The target is a bacterial DUF302 domain-containing protein.

Target sequence: MEYALKKETSLSYEEALQKLPELLKEQGFGVLTEIDVKETLKKKLDVDYDKYKILGACNPKFAYKALSNEPEVGVLLPCNVVVHEKDGKTMIMAFNPINIGQMSDNPTLKELGTEVKSAFEQIFAKIPG

Starting nanobody, numbered sequentially along the chain: QVQLQESGGGLVQAGGSLRLSCAASGRTSSIAIMAWFRQTPGKEREFVAAINWLFGSTLYADSVKGRLTISRGNAKNTVSLQMNVLKPDDTAVYYCAALQFEGGIYYNYWGQGTQVTVSS

Here is the predicted structure of the unmutated complex.
């Protein structure tokens, strides 16, 4: 089972980061946290890493439904979306939410994982690539 | 791996209707999304509509809501775009697109495009 959903894009790293919040918002996801991995690794370890940013995206309706059914699911939240640039190519990646349903016997979490994946597929459909 | 062929474009008067069709062939079993985009010369390609292949849920650009409808076509591996109350601003080349999911990676495929011209 793949733990990441991935799409290469013709957008630059910066263009992808500007466009993703709006695409996420169309599907009900707000960006709650950001981690600039390149900046963090430079500051903490004095190493030069690729342009890499993690966006913690949350759809409150999905999050509430998941947590109400199984509080432990919070260790897998929020839904991380990553933008990574290497060798002039930009990759957009998201946690594969089907894995939430694979880890649980709860039918509600299985259905929710499918709904979240469908939302990410609508986002990916609008990303140039 | 996926080939897309659009049809149904043409010239129509303002207020008229057209129905575009797109047939997918090749390795179609893992298509996740079928969509329509449009492009006028000198502008970026603009999203029009998408349909999730498994669940049938749809998404529309604000500029086309209530006038354009995406649906699965009657033929296998076909998507349609019903276009009503057409305006000159709808003049564009319309492209069919498919989003395929294989091995954890999404791939885009594009058709050749079909011209829609709306005369005043």
């Amino acid at each position: 089972m793949e733990y990441a959903l991935k799409k290469e894009t013709s957008l630059s790293y910066e263009e992808a980061l500007q466009k993703l919040p709006e695409l996420l918002k169309e599907q009900g996801f707000g960006v709650l946290t950001e981690i600039d991995v390149k900046e963090t690794l430079k500051k903490k370890l004095d190493v030069d890493y690729d342009k890499y940013k993690i966006l913690g995206a949350c759809n409150p309706k999905f999050a509430y439904k998941a947590l109400s059914n199984e509080p432990e699911v919070g260790v897998l939240l929020p839904c991380n979306v990553v933008v990574h640039e290497k060798d002039g190519k930009t990759m957009i990646m998201a946690f594969n939410p089907i894995n939430i349903g694979q880890m649980s016997d709860n039918p509600t979490l299985k259905e929710l994982g499918t709904e979240v994946k469908s939302a990410f597929e609508q986002i990916f459909a609008k990303i140039p690539g | 791996q996926v080939q897309l062929q659009e049809s149904g474009g043409g010239l129509v008067q303002a207020g008229g209707s057209l129905r575009l069709s797109c047939a997918a062939s090749g390795r179609t079993s893992s298509i996740a999304i079928m969509a329509w985009f449009r492009q006028t010369p000198g502008k970026e390609r603009e999203f029009v509509a998408a349909i999730n292949w498994l669940f049938g849920s749809t998404l529309y650009a604000d500029s086309v809501k209530g006038r354009l409808t995406i649906s699965r076509g009657n033929a296998k591996n076909t998507v349609s775009l019903q276009m009503n109350v057409l305006k000159p601003d709808d003049t564009a080349v319309y492209y069919c697109a498919a989003l395929q999911f294989e091995g954890g990676i999404y791939y885009n495929y594009w058709g050749q495009g079909t011209q829609v011209t709306v005369s005043s």

All structures and binding changes here are computed predictions, not lab measurements.

## Design 1: F55L

The binder's F55, in CDR2, rests against T114 on a target helix. The F55L variant is predicted to perform better than the starting design and becomes the incumbent. Leucine keeps the T114 contact, so a smaller, aliphatic side chain may simply fit this surface more comfortably than a ring.

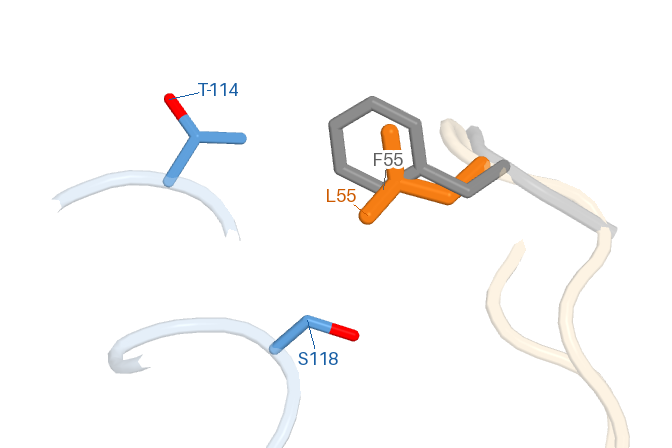
F55L beside the target's T114 and S118, with the old side chain gray, the new one orange and target residues blue. The close-ups each come from a single predicted structure, whose polar contacts are dashed; the text counts only contacts that most of the models share.

## Design 2: N52E

Next is N52E in CDR2, where asparagine hydrogen bonds to the target's S118 and E121. Predicted binding is sharply diminished, and the incumbent stays. No reliable complex emerges to inspect. A negative charge beside E121 could be a liability, at least in this sequence context.

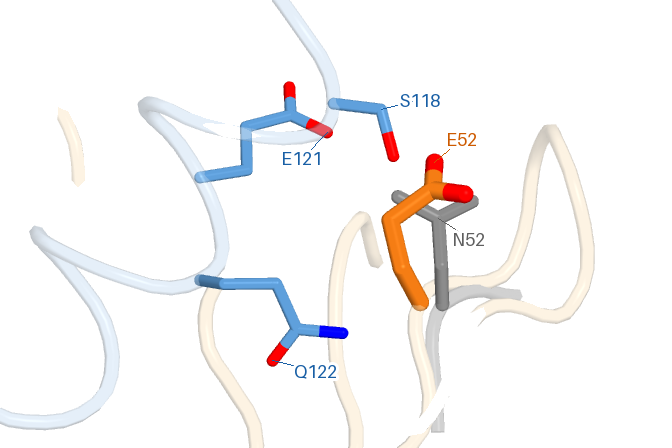
N52E with the target's S118, E121 and Q122.

## Design 3: S29L and I33V

Both mutations are in CDR1. S29 has no consistent target contact, while I33 lies against the target's E121, Q122 and A125. Modelled binding improves, and both are carried forward.

L29 also stays clear of the target, and V33 keeps E121 and A125 but gives up Q122. Valine may sit more easily against the helix, although the two mutations cannot be credited separately.

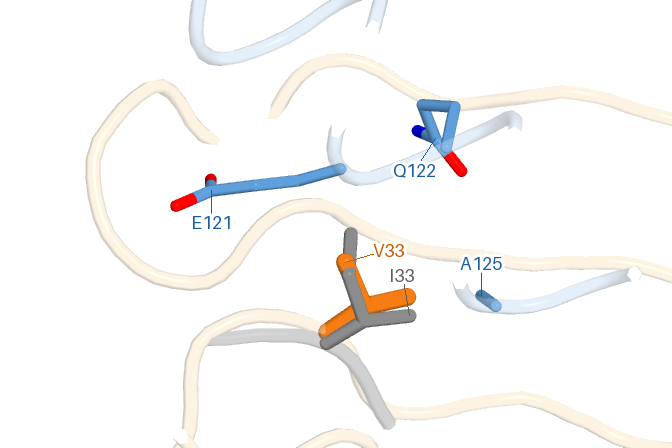
I33V with the target's E121, Q122 and A125.

## Design 4: N52E and I105Y

N52, hydrogen bonded to the target's S118 and E121, again becomes glutamate. In CDR3, I105, which touches the target's K6, becomes tyrosine. This variant is predicted to outperform the incumbent and replaces it.

E52 hydrogen bonds to S118 and contacts Q122, despite the like charge of E121 nearby. Y105 reaches the target's M91 as well as K6. The binder's L54 gains contacts with T114 and K117, and its L59 with E26, while its L99 loses E121 and its Y106 loses L5. Since N52E fares so differently in design 2, its effect apparently depends on context, whether that means Y105, the CDR1 mutations or both.

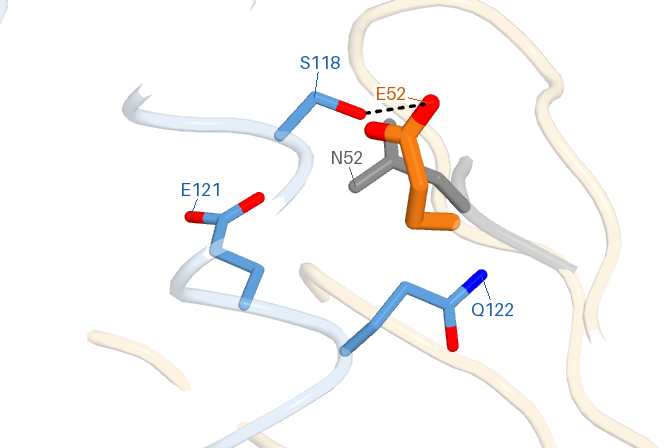
N52E among the target's S118, E121 and Q122.

## Design 5: L54F and L99F

Here two leucines become phenylalanine: L54 in CDR2, against the target's T114 and K117, and L99 in CDR3, against its K7, F124 and A125. Expected binding falls steeply, so neither is kept. The variant has no trustworthy placement on the target. L99 sits where a target strand meets a helix, and a ring might crowd that spot, but L54F could equally be responsible.

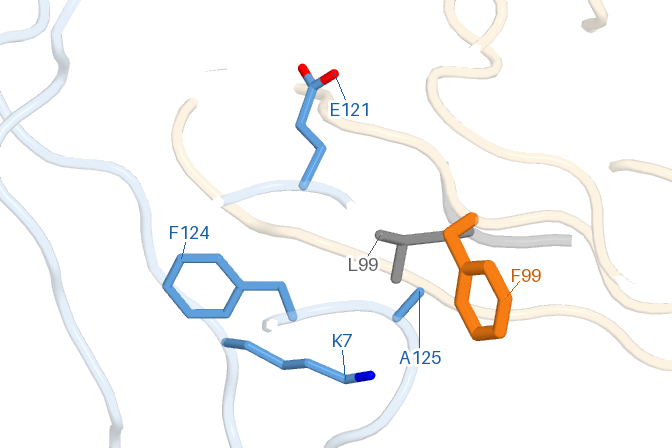
L99F with the target's K7, E121, F124 and A125.

## Design 6: Y106N

Y106 in CDR3 contacts the target's K7, E121 and F124, hydrogen bonds to E121, and pairs its backbone with that of K6. After Y106N, predicted binding deteriorates badly, and the incumbent stands.

The binding mode becomes uncertain. Asparagine could in principle keep the backbone bond, so the likely loss is the tyrosine side chain, which offers both a broad nonpolar face and a hydroxyl suited to a carboxylate.

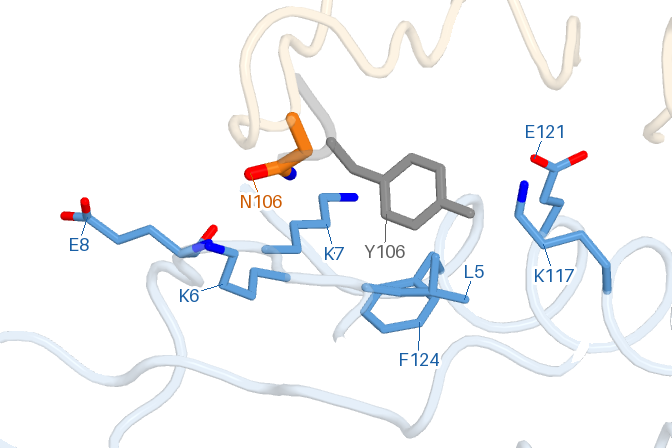
Y106N overlaid on the earlier design's pose, with target residues including K6, K7, E121 and F124.

## Design 7: V33Y and S57T

V33 touches the target's E121 and A125. S57, in CDR2, hydrogen bonds to the target's S118 and, through its backbone, to Q122. The double variant is predicted to perform far worse than the incumbent and is dropped. It yields no dependable complex. Tyrosine may be too large for valine's place, though threonine's extra methyl could also disturb the bonds at 57.

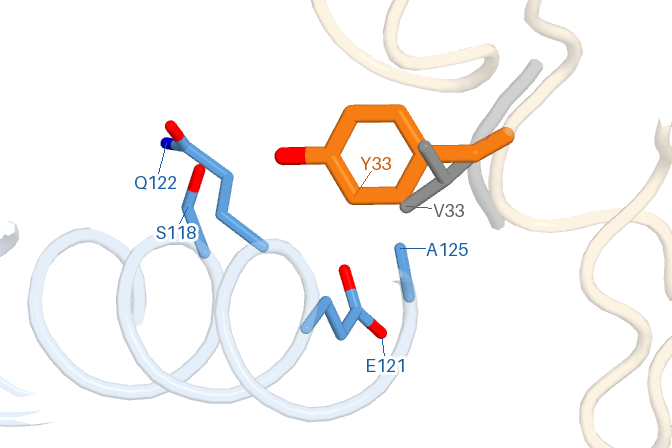
V33Y with the target's S118, E121, Q122 and A125.

## Design 8: V33H and T58S

This time V33, against the target's E121 and A125, becomes histidine, and T58 in CDR2, which only grazes the target's Q122, becomes serine. Computed binding is greatly diminished, leaving the incumbent in place. Again the placement is unresolved. Two designs with a ring at 33 suggest that space there is limited, but each carries a second mutation.

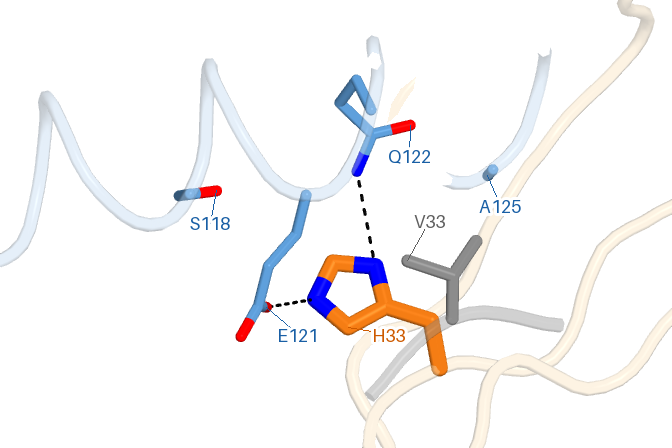
V33H with the target's S118, E121, Q122 and A125.

## Design 9: L54K and L59R

Two CDR2 leucines take on positive charges. L54 contacts the target's T114 and K117, and L59 its E26 and Q122. Modelled binding deteriorates severely, and the pair is discarded.

There is no credible complex to show whether R59 could pair with E26. Repulsion between the binder's K54 and the target's K117 is one possible cause, and the loss of two nonpolar side chains is another.

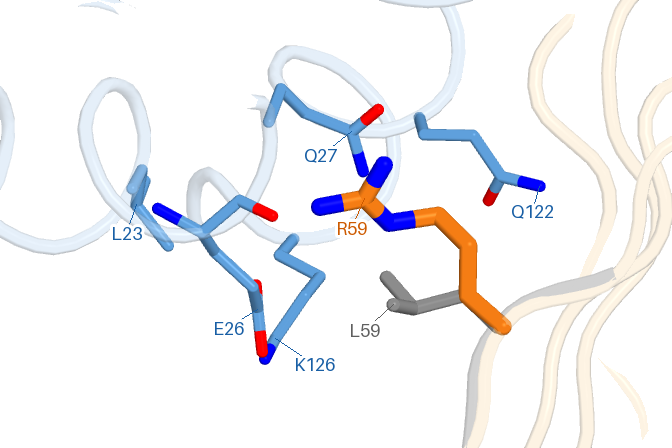
L59R overlaid on the earlier design's pose, with target residues including E26, Q122 and K126.

## Design 10: T58V

The binder's T58 makes only glancing contact with the target's Q122. T58V is predicted to perform on par with the incumbent, which is retained. Valine has a similar shape and brushes Q122 just as lightly, so the threonine hydroxyl seems to contribute little.

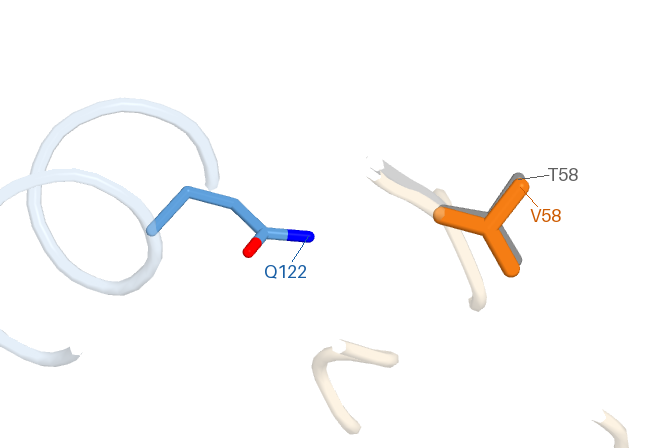
T58V beside the target's Q122.

## Design 11: E52H and G104N

E52 hydrogen bonds to the target's S118 and lies close to Q122 and E121. G104, in CDR3, forms a backbone hydrogen bond with the backbone of the target's K6. Expected binding is essentially unaffected by the two mutations, and the incumbent stays.

H52 touches S118 and hydrogen bonds to E121, removing the like-charge pairing. N104 loses the K6 bond and contacts the target's E2 instead. The binder's V33, L99 and Y106 gain contacts while L54 and L55 lose some, so gains and losses may roughly cancel.

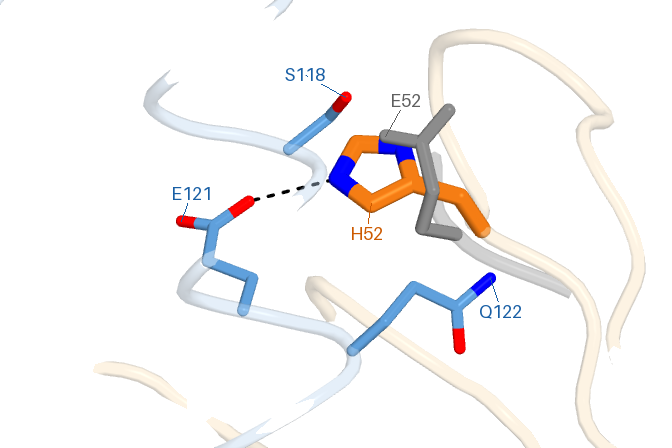
E52H with the target's S118, E121 and Q122.

## Design 12: V33I and Y105E

V33, against the target's E121 and A125, reverts to isoleucine, while Y105, against its K6 and M91, becomes glutamate. Predicted binding deteriorates greatly, so neither is adopted.

No convincing complex is found. Earlier designs accommodate I33, which makes Y105E the stronger suspect without isolating it. Position 105 may need to cover the nonpolar part of K6 more than it needs an opposite charge.

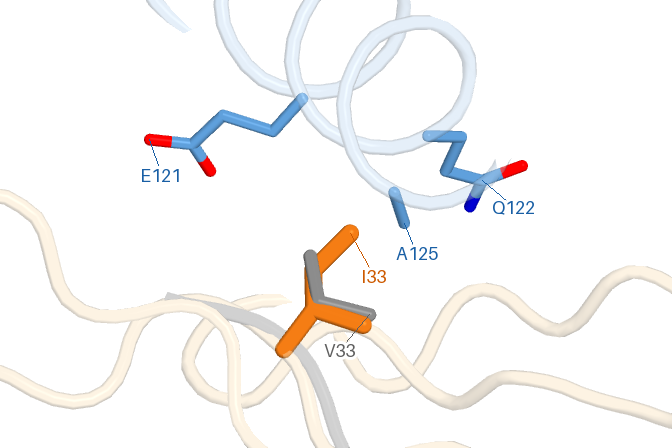
V33I with the target's E121, Q122 and A125.

## Design 13: A50P

A50, at the start of CDR2, makes marginal contact with the target's Q122. The A50P variant is predicted to perform far worse than the incumbent and is set aside.

Proline's own contact is equally slight, and the binder's L99 gains E121. However, E52 loses the target's Q122, L54 loses K117, and S57 loses its hydrogen bond to S118. Proline restricts the backbone and lacks an amide hydrogen, so it plausibly shifts the loop that follows.

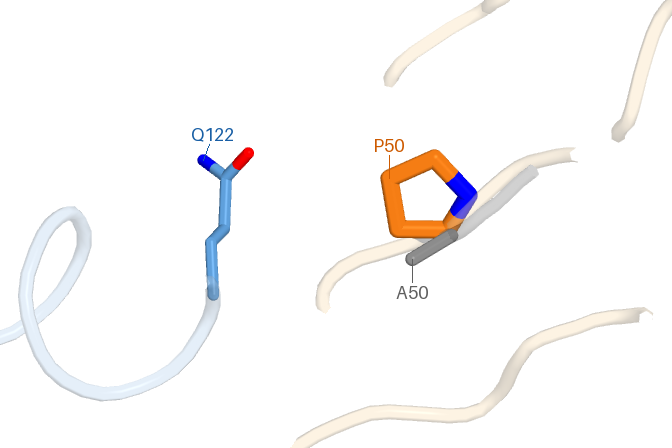
A50P beside the target's Q122.

## Design 14: L99D

The binder's L99 nestles against the target's K7, F124 and A125. Computed binding is heavily diminished by L99D, and the incumbent holds. The variant cannot be placed with any certainty. Even with K7 nearby, a short carboxylate is probably a poor match for the nonpolar F124 and A125, where it would have to shed water.

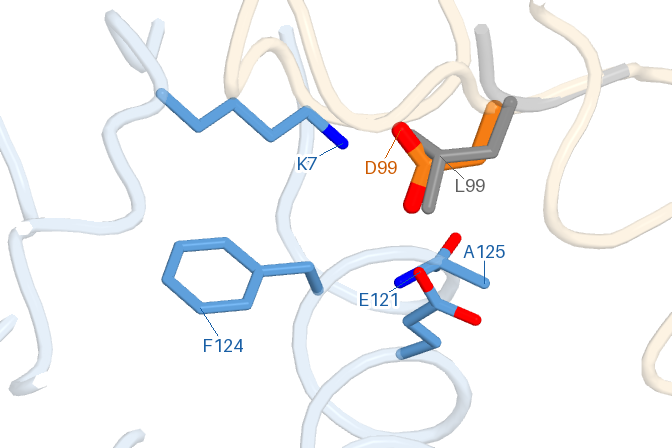
L99D overlaid on the earlier design's pose, with the target's K7, E121, F124 and A125.

## Design 15: L55F

L55 now contacts the target's T114, E115 and S118, and this mutation restores the original phenylalanine. Modelled binding deteriorates markedly, so leucine stays.

F55 touches the same three residues, but the binder's L54 loses K117 and its L59 loses E26. The ring may nudge its neighbors out of position, consistent with the preference for leucine in design 1.

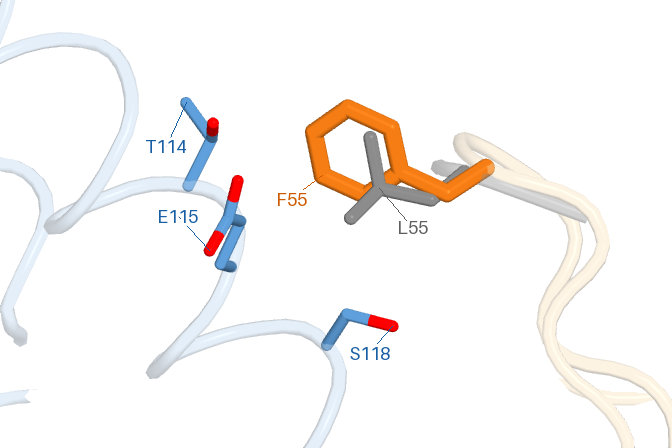
L55F with the target's T114, E115 and S118.

## Design 16: N108D

N108 in CDR3 hydrogen bonds to the target's K7. The N108D variant is predicted to perform better than the incumbent and takes over. Aspartate forms a salt bridge with K7 and a hydrogen bond to the backbone of the target's G129. The likely benefit is a complementary charge added with almost no change in shape.

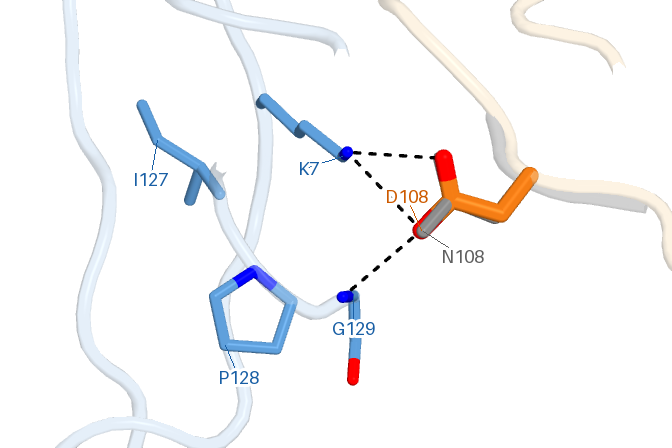
N108D with the target's K7, I127, P128 and G129.

## Design 17: F101G

F101 in CDR3 leans on the target's L5. Expected binding is strongly diminished by F101G, and the incumbent is unchanged. No well-defined complex results. Glycine removes a nonpolar contact and makes the backbone more flexible, and either could unsettle the loop in this context.

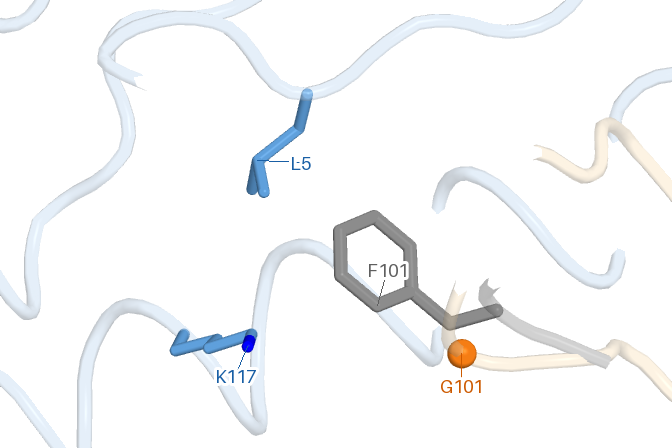
F101G overlaid on the earlier design's pose, with the target's L5 and K117.

## Design 18: W53L, F101G and Y107R

F101G, which removes the ring touching the target's L5, now comes with W53L in CDR2 and Y107R in CDR3. Neither W53 nor Y107 has a consistent target contact. Predicted binding improves, and all three are carried forward.

None of the new residues holds a steady contact with the target. The binder's L99 regains E121 and its Y106 regains L5, while L54 loses T114, L59 loses Q122 and S57 loses its bond to S118. Given design 17, W53L, Y107R or both must offset F101G, perhaps by reshaping the loops. The contacts alone do not explain the reversal.

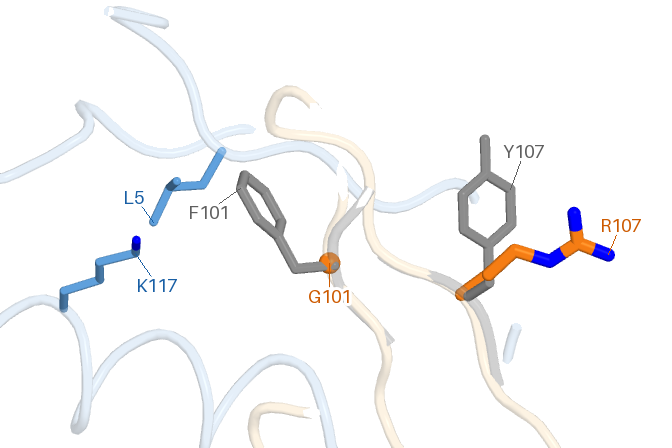
F101G and Y107R with the target's L5 and K117.

## What the predictions favor

Design 18 is the best overall, with a confidently modelled interface and far better predicted binding than the start. It carries S29L, I33V, N52E, W53L, F55L, F101G, I105Y, Y107R and N108D.

Final sequence: QVQLQESGGGLVQAGGSLRLSCAASGRTLSIAVMAWFRQTPGKEREFVAAIELLLGSTLYADSVKGRLTISRGNAKNTVSLQMNVLKPDDTAVYYCAALQGEGGYYRDYWGQGTQVTVSS

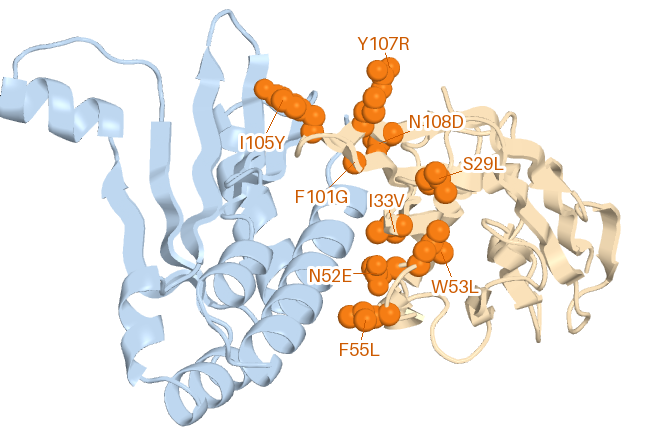
The final complex, with the target pale blue, the binder pale orange and side chains that differ from the start as orange spheres.

The predictions favor a CDR3 that bridges the target's L5 to K7 strand and its helix around E121, F124 and A125. That means nonpolar leucine at binder position 99, tyrosine at 106, and aspartate at 108 to pair with K7. The backbones of G104 and Y106 bond to the target's K6, and a large uncharged residue at 105 appears to suit the K6 side chain.

Along the helix, they favor modest aliphatic side chains on the binder: valine at 33 against E121 and A125, and leucine at 55 against T114, E115 and S118. Position 52 accepts several hydrogen-bonding residues depending on context, while the binder's S57 bonds to Q122 and its framework F47 contacts K126.

They argue against aspartate at 99, asparagine at 106, proline at 50, phenylalanine at 55, and glycine at 101 without its accompanying mutations. Rings at 33 or 99, glutamate at 105, and replacing the leucines at 54 and 59 also look risky, though that evidence comes only from paired mutations.